Mutational analysis of a nanobody against a secreted protein

The target was a secreted protein, or possibly one domain of it: MPRNLCLIRPCLGLTTRIECEIRPLAGENGLWTLLCAAGMAGAQPTAIKAQGPFYGPFVAEGVLEAIADCLAQQGYVVADDPPIWQLHLQAELRRINGERTRNLGDFQFHPEP

The starting nanobody, numbered sequentially along its chain, was: QVQLVESGGALVQPGGSLRLSCAASGFTLSSYISRWYRQAPGKEREWVAGMFRKSGITSYEDSVKGRFTISRDDARNTVYLQMNSLKPEDTAVYYCNVGPEGEYWGQGTQVTVSS

Co-folded model of the target and the binder:
């Protein structure tokens, strides 16, 4: 199951927001990705990043934990409100899956940093 | 040896509450991400809730947000799932899961929500 996590940091009337999702990649190959969007609350995201592929969702969770630990030290807390950038993350996942489908003959084994 | 033992599953009416426990032995729970999963009859096992070890940040599957709470008692080496406002859709065997690769599972505890 995908896990999602929404973190916010209110500061001086401004709120920065980070939304992350752990999603399986297409192809039923046991590969997973971590998708993160960042920006100001109430606006479109200013950055979207994907990490992976990972072998299994638990490895991706470990990466998300490291990110969340860093963000918590910077004053981020879990958001109460529902995710606002799901469509942006879905579009990025679709882009990644489309590239993988077109590149089936390209055997690159370099996991994303 | 490493063991996880779930308890607290029961038959309850809709709107009821339960607290599930997962007692760990052979290792320290707070050294790992703690997770709850559930499996309804004829369905795949699905993630319900998780807790990060250092930050203590919790996260939940959308259908249980606001109703379920994961917590951990380090002195008892036990992770809990408080389940409120239970619905028939919550009927499942609930499993706790830990480890950096998700390798440790309990045997499960049955929760049934029925009139």
């Amino acid at each position: 199951m995908p896990r999602n996590l929404c973190l916010i940091r209110p500061c001086l009337g401004l709120t920065t927001r980070i939304e992350c999702e752990i999603r399986p990649l297409a192809g039923e190959n046991g590969l997973w990705t971590l998708l993160c969007a960042a920006g100001m609350a109430g606006a479109q995201p200013t950055a979207i990043k994907a990490q992976g592929p990972f072998y299994g969702p638990f490895v991706a969770e470990g990466v998300l934990e490291a990110i969340a630990d860093c963000l918590a030290q910077q004053g981020y807390v879990v958001a109460d409100d529902p995710p606002i950038w799901q469509l942006h993350l879905q579009a990025e996942l679709r882009r990644i899956n489309g590239e993988r489908t077109r590149n089936l003959g390209d055997f690159q084994f370099h996991p994303e940093p | 040896q490493v063991q996880l033992v779930e308890s607290g599953g029961a038959l309850v009416q809709p709107g009821g509450s339960l607290r599930l426990s997962c007692a760990a032995s052979g290792f320290t729970l707070s050294s790992y991400i703690s997770r709850w999963y559930r499996q309804a009859p004829g369905k795949e096992r699905e993630w319900v809730a998780g807790m990060f070890r250092k930050s203590g940040i919790t996260s939940y599957e959308d259908s249980v947000k606001g109703r379920f709470t994961i917590s951990r008692d380090d002195a008892r080496n036990t992770v809990y799932l408080q389940m409120n406002s239970l619905k028939p859709e919550d009927t499942a065997v609930y499993y706790c899961n830990v480890g950096p690769e998700g390798e440790y599972w309990g045997q499960g505890t049955q929760v049934t929500v029925s009139s």

All structures and binding effects reported here were computed, and none was measured.

Round 1 tested R35M in CDR1 of the binder, where Arg35 lay against target Phe58, formed a salt bridge with Glu61 and sat near the like-charged Arg3. The mutation was predicted to yield a far looser binder than the starting design, which remained the current lead. No reliable binding mode emerged, probably because methionine kept a long side chain but lacked the charge to pair with Glu61.

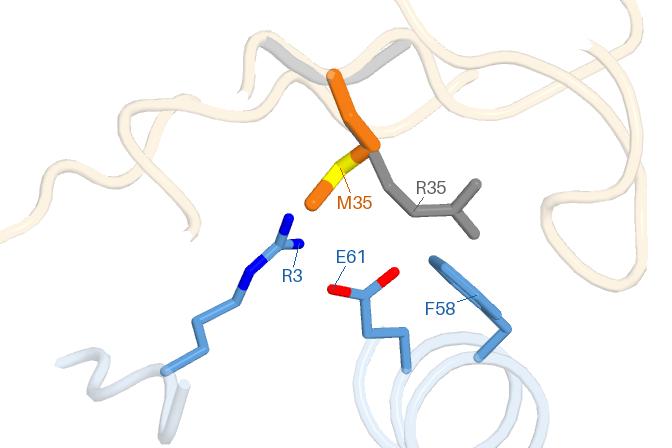
R35M overlaid on the earlier pose, with the old side chain in gray, the new one in orange and target Arg3, Phe58 and Glu61 in blue. Throughout, dashed lines are the polar contacts of just the one model drawn; the text counts only contacts that most of the models share.

Round 2 combined I33R and S34T in CDR1 with S55R and S59D in CDR2. Binder Ile33 had rested on target Glu61 and Glu65, Ser34 had no steady partner, Ser55 had hydrogen-bonded to Asp69, and Ser59 had grazed Asn4 and Leu5. The predicted outcome was a tighter binder, and all four mutations were carried forward.

Arg33 now formed salt bridges with both target glutamates, while Arg55 paired with Asp69 and lay against Ala72. Asp59 contacted target Pro2 and Asn4 and hydrogen-bonded to the backbone of Arg3 and Asn4, and Thr34 brushed Met1. Placing arginines opposite an acidic helix plausibly helped, although this round could not apportion the gain.

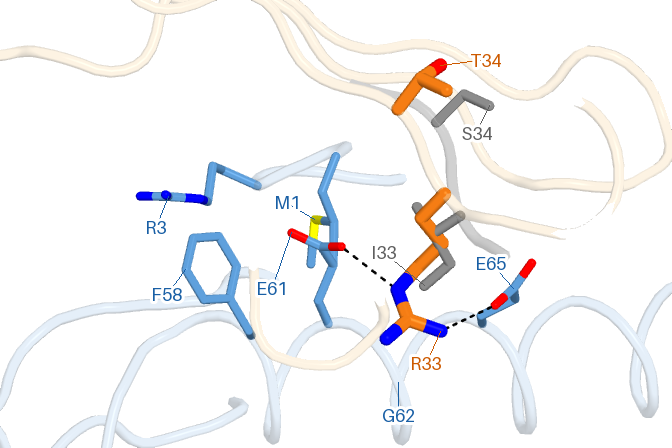
I33R and S34T beside target Met1, Glu61 and Glu65.

Round 3 repeated R35M in the new background, where Arg35 touched target Met1 and Phe58 and still paired with Glu61. The binder bearing it was predicted to hold the target far less well than the current lead. It could not be placed with confidence, suggesting that the added salt bridges did not substitute for the one from Arg35.

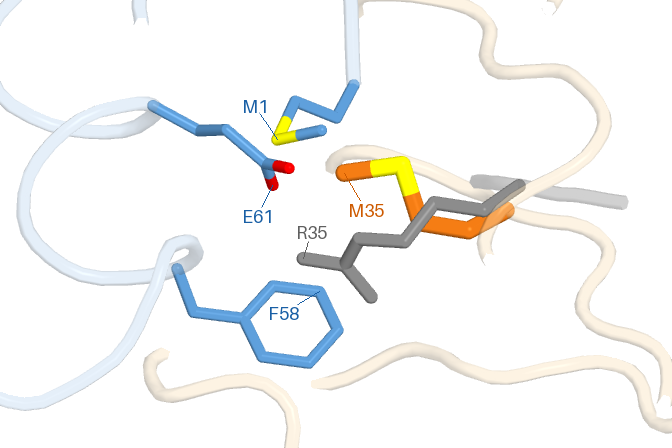
R35M beside target Met1, Phe58 and Glu61.

Round 4 introduced E101L in CDR3, where Glu101 only grazed target Phe58. Relative to the current lead, the variant was expected to bind far worse. No dependable complex was obtained, and the marginal contact of Glu101 did not explain so large a loss.

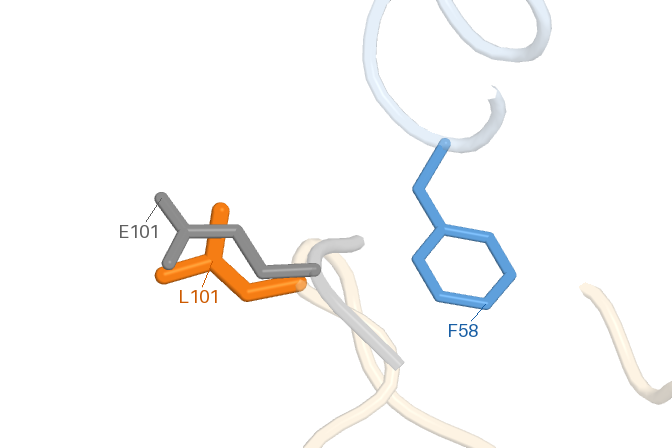
E101L overlaid on the earlier pose, near target Phe58.

Round 5 paired P100D with E101D, replacing two CDR3 residues that each made glancing contact with target Phe58. Together they yielded a tighter binder in the prediction and were retained. Both aspartates still only skimmed Phe58. Elsewhere, binder Asp59 gained a hydrogen bond to target Asn4, while framework Tyr37 and Trp47 lost their packing against target Phe58 and Met1, respectively. The benefit may have been indirect, as the local contacts did not account for it.

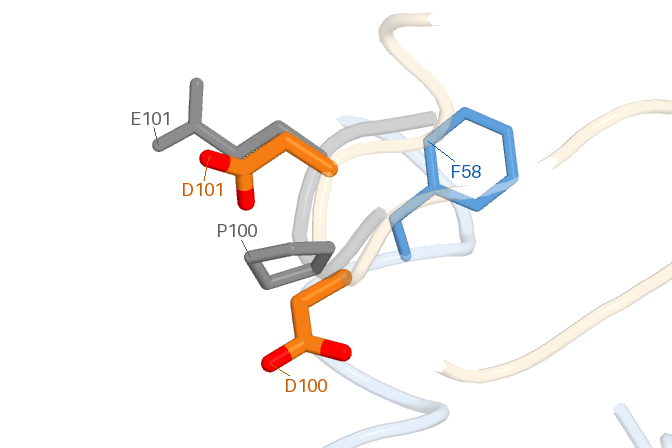
P100D and E101D near target Phe58.

Round 6 examined the reversion R55S, at the arginine that paired with target Asp69 and rested on Ala72. The computed outcome was a far looser binder than the current lead. Ser55 scarcely reached Asp69, and added packing between binder Ile57 and target Leu5 did not compensate. The length and positive charge of Arg55 therefore appeared important at this end of the helix.

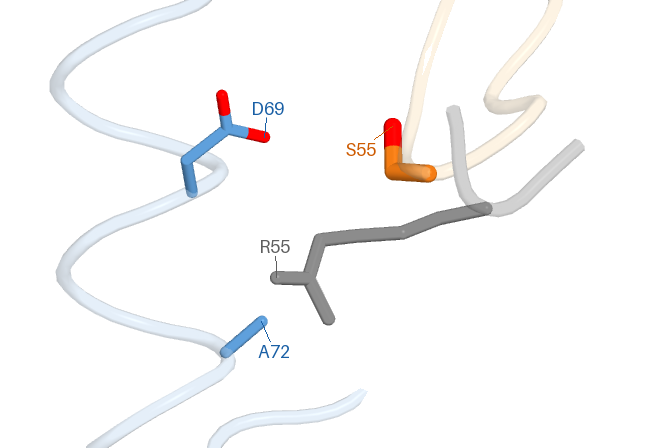
R55S beside target Asp69 and Ala72.

Round 7 combined R33S and D59S. Arg33 had touched target Met1 and bridged Glu61 and Glu65, while Asp59 had engaged Pro2, Arg3 and Asn4. The binder carrying both serines was predicted to adhere far more weakly than the current lead. No credible pose was found. Loss of the salt bridges was a plausible cause, but this round alone could not separate the two mutations.

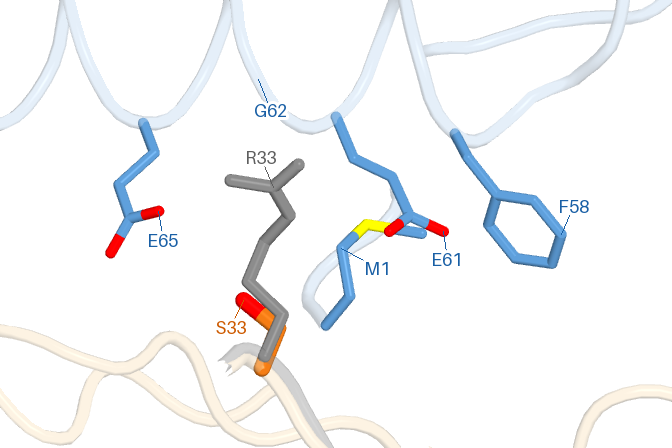
R33S overlaid on the earlier pose, near target Met1, Glu61 and Glu65.

Round 8 tested F52Y in CDR2, where Phe52 sat among target Met1, Pro2, Leu64, Glu65 and Ala68. Compared with the current lead, the variant was predicted to bind worse. Tyr52 kept only the Glu65 contact, and binder Arg35 and Trp47 also lost interactions with target Met1. The added hydroxyl was probably a poor fit for the largely nonpolar space between the target's N-terminus and helix.

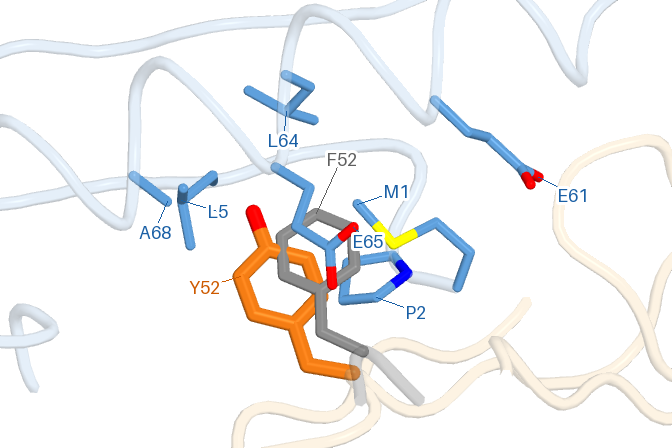
F52Y among target Met1, Pro2, Leu64, Glu65 and Ala68.

Round 9 introduced D59W at the aspartate that lay against target Pro2 and hydrogen-bonded to Asn4 and the backbone of Arg3. This yielded a far looser binder in the model. The complex was no longer well defined, possibly because the bulky indole could not fit so close to the target backbone.

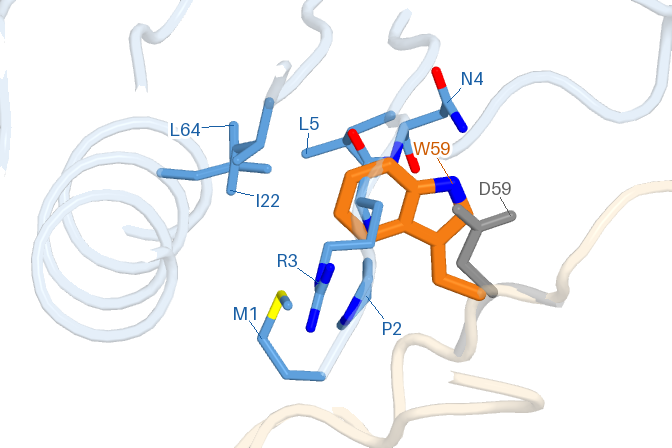
D59W overlaid on the earlier pose, near target Pro2, Arg3 and Asn4.

Round 10 tested R33N, replacing the arginine that touched target Met1 and paired with Glu61 and Glu65. The predicted result was a looser binder than the current lead. Asn33 retained the Met1 contact and hydrogen-bonded to Glu65, while binder Arg53 lost its backbone hydrogen bond to that glutamate. A neutral amide seemed to replace the salt bridges only in part.

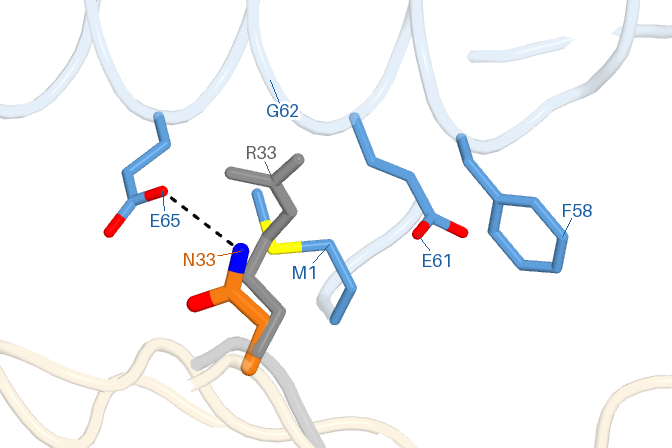
R33N beside target Met1, Glu61 and Glu65.

Round 11 applied F52M to the phenylalanine lying among target Met1, Pro2, Leu64, Glu65 and Ala68. The binder bearing it was predicted to hold the target better and became the current lead. Met52 contacted target Met1, Pro2 and Ala68, binder Trp47 gained packing against Pro2, and binder Arg35 shifted its packing from Met1 to Glu61. A flexible, nonpolar chain may have fitted this space better than a ring, even though Arg35 now neared target Arg3 and binder Arg53 lost its backbone hydrogen bond to Glu65.

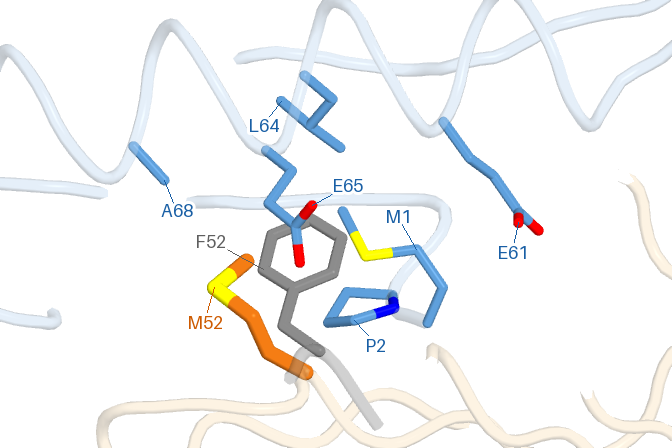
F52M among target Met1, Pro2, Leu64, Glu65 and Ala68.

Round 12 examined D59S alone, at the aspartate engaging target Pro2, Arg3 and Asn4. Relative to the current lead, it was expected to bind about the same, and Asp59 was kept. Ser59 preserved the packing and the hydrogen bond to the Arg3 backbone but not the bonds to Asn4, and nearby contacts rearranged. A negative charge thus seemed dispensable here, which pointed to R33S as the main liability in round 7, albeit in a different background.

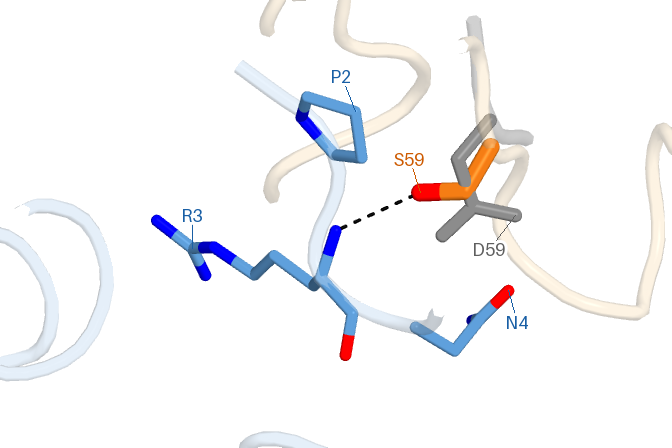
D59S beside target Pro2, Arg3 and Asn4.

Round 13 introduced R33V, at a stage when Arg33 lay against target Met1, Glu61 and Glu65 and formed a salt bridge with Glu65. The mutation was predicted to yield a far looser binder. No reliable pose remained, consistent with a short, nonpolar side chain offering the glutamate neither the charge of arginine nor the hydrogen bond of asparagine.

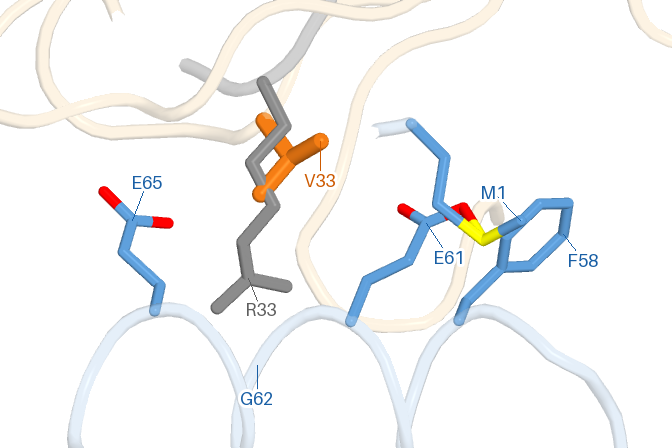
R33V beside target Met1, Glu61 and Glu65.

Round 14 combined R35K, I57M, N97W and G102V. Arg35 had engaged target Phe58 and Glu61, Ile57 in CDR2 had rested on Leu5 and Val78, and Asn97 and Gly102 in CDR3 had brushed Phe58. The computed outcome was a far looser binder than the current lead. The variant could not be positioned reliably. Altered pairing with Glu61 or crowding near Phe58 might have contributed, but neither was isolated.

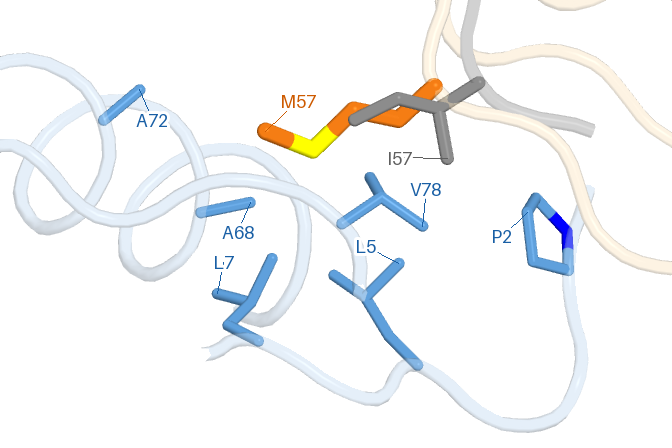
I57M beside target Leu5 and Val78.

Round 15 brought together R53Y, R55H, D59Y and G102Y. Binder Arg53 and Arg55 had formed salt bridges with target Glu65 and Asp69, respectively, Asp59 had held the segment from Pro2 to Asn4, and Gly102 had grazed Phe58. This binder was predicted to adhere far more weakly than the current lead. It had no convincing binding mode, perhaps because two arginines facing the acidic helix were removed while a large ring was added at position 59.

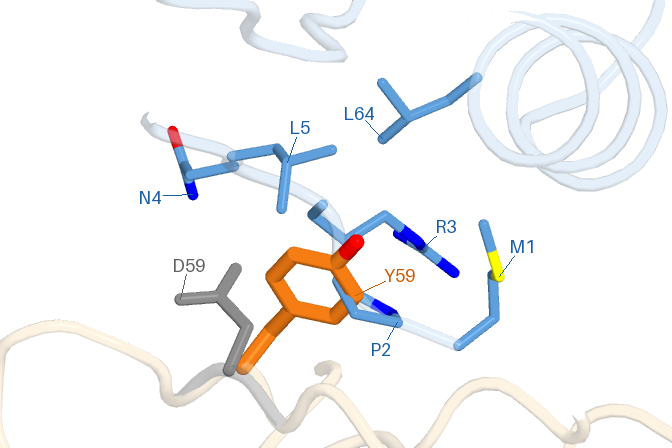
D59Y overlaid on the earlier pose, near target Pro2, Arg3 and Asn4.

Round 16 comprised R35W, I57V, D59T and G102S. On the target, Arg35 had contacted Phe58 and Glu61, Ile57 had met Leu5 and Val78, Asp59 had bound the N-terminal segment, and Gly102 had skimmed Phe58. Against the current lead, the variant was expected to bind far worse. Its placement was uncertain. Losing the Arg35 salt bridge could have sufficed, as R35M suggested, although the other mutations may have added to the effect.

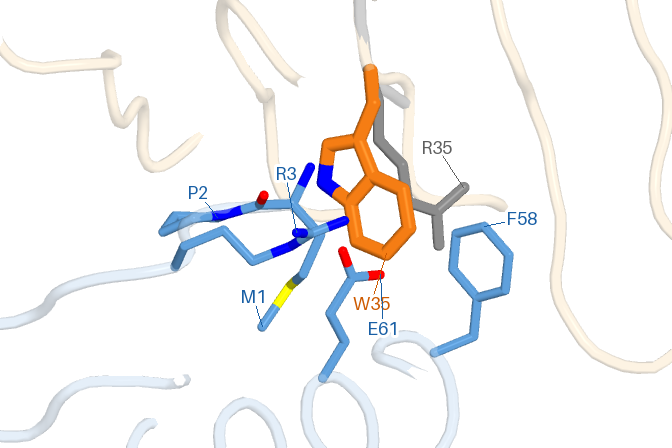
R35W overlaid on the earlier pose, near target Arg3, Phe58 and Glu61.

Round 17 combined M51W, D59E, N97A and G102K. Met51 in CDR2 had shared a backbone hydrogen bond with target Met1, Asp59 had engaged Pro2 through Asn4, and Asn97 and Gly102 had lightly touched Phe58. The set yielded a far looser binder in the prediction. No trustworthy complex resulted. Larger side chains at positions 51 and 59 may have disturbed the seating of the target's N-terminus, but no single cause could be assigned.

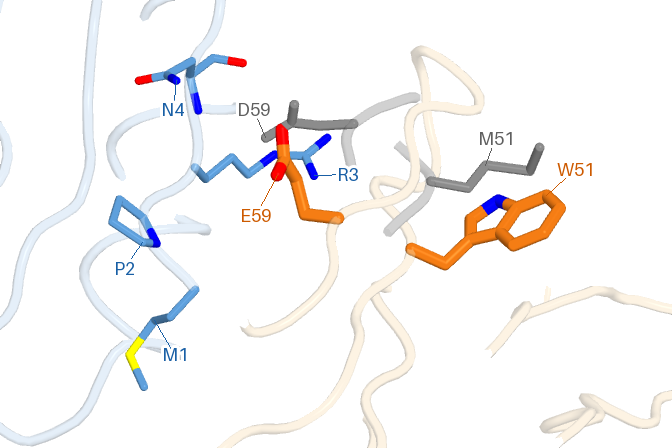
D59E and M51W beside target Met1, Pro2, Arg3 and Asn4.

Round 18 tested R33K at the arginine that contacted target Met1 and Glu61 and paired with Glu65. The predicted outcome was a far looser binder than the current lead. No well-defined pose was found despite the conserved charge, suggesting that the site relied on the reach and multiple hydrogen-bond donors of the guanidinium group.

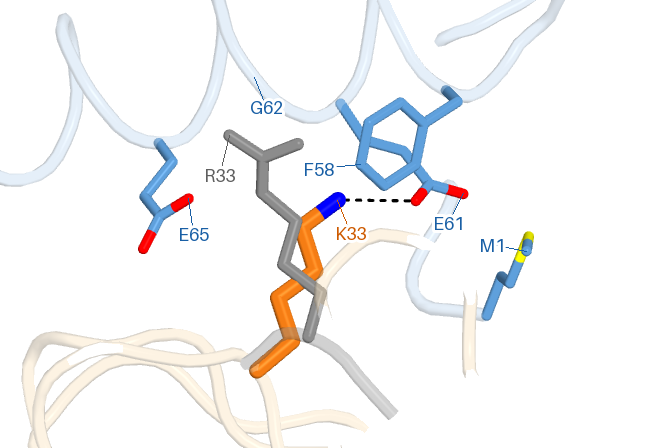
R33K beside target Met1, Glu61 and Glu65.

The best design was that of round 11, which carried I33R, S34T, F52M, S55R, S59D, P100D and E101D. It was predicted to bind far better than the starting nanobody, with a confidently modelled interface.

Its sequence was: QVQLVESGGALVQPGGSLRLSCAASGFTLSSYRTRWYRQAPGKEREWVAGMMRKRGITDYEDSVKGRFTISRDDARNTVYLQMNSLKPEDTAVYYCNVGDDGEYWGQGTQVTVSS

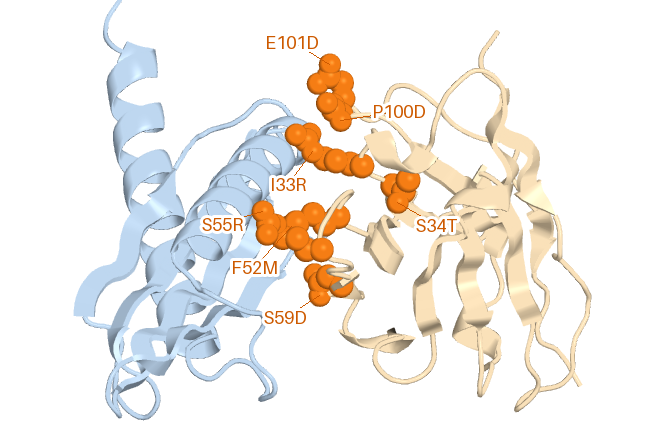
The final complex, with the target in pale blue, the binder in pale orange and side chains that differ from the start as orange spheres.

Overall, the predictions favored a binder that lined the target's acidic helix with arginines: Arg35 against Glu61, Arg33 and Arg53 against Glu65, and Arg55 against Asp69. Single mutations supported positions 33, 35 and 55, whereas Arg53 was never changed alone. At the target's N-terminus, they favored a flexible, nonpolar methionine at binder position 52 and a small hydrogen-bonding residue, aspartate or serine, at 59. Binder Thr34 and Met51 held target Met1 through backbone hydrogen bonds, framework Tyr37 and Trp47 met Arg3, and Ile57 covered Leu5 and Val78. In CDR3, the aspartate pair at 100 and 101 was preferred despite little direct contact. The predictions argued against replacing the interface arginines, even with lysine at 33, and against tyrosine at 52, tryptophan at 59 and leucine at 101.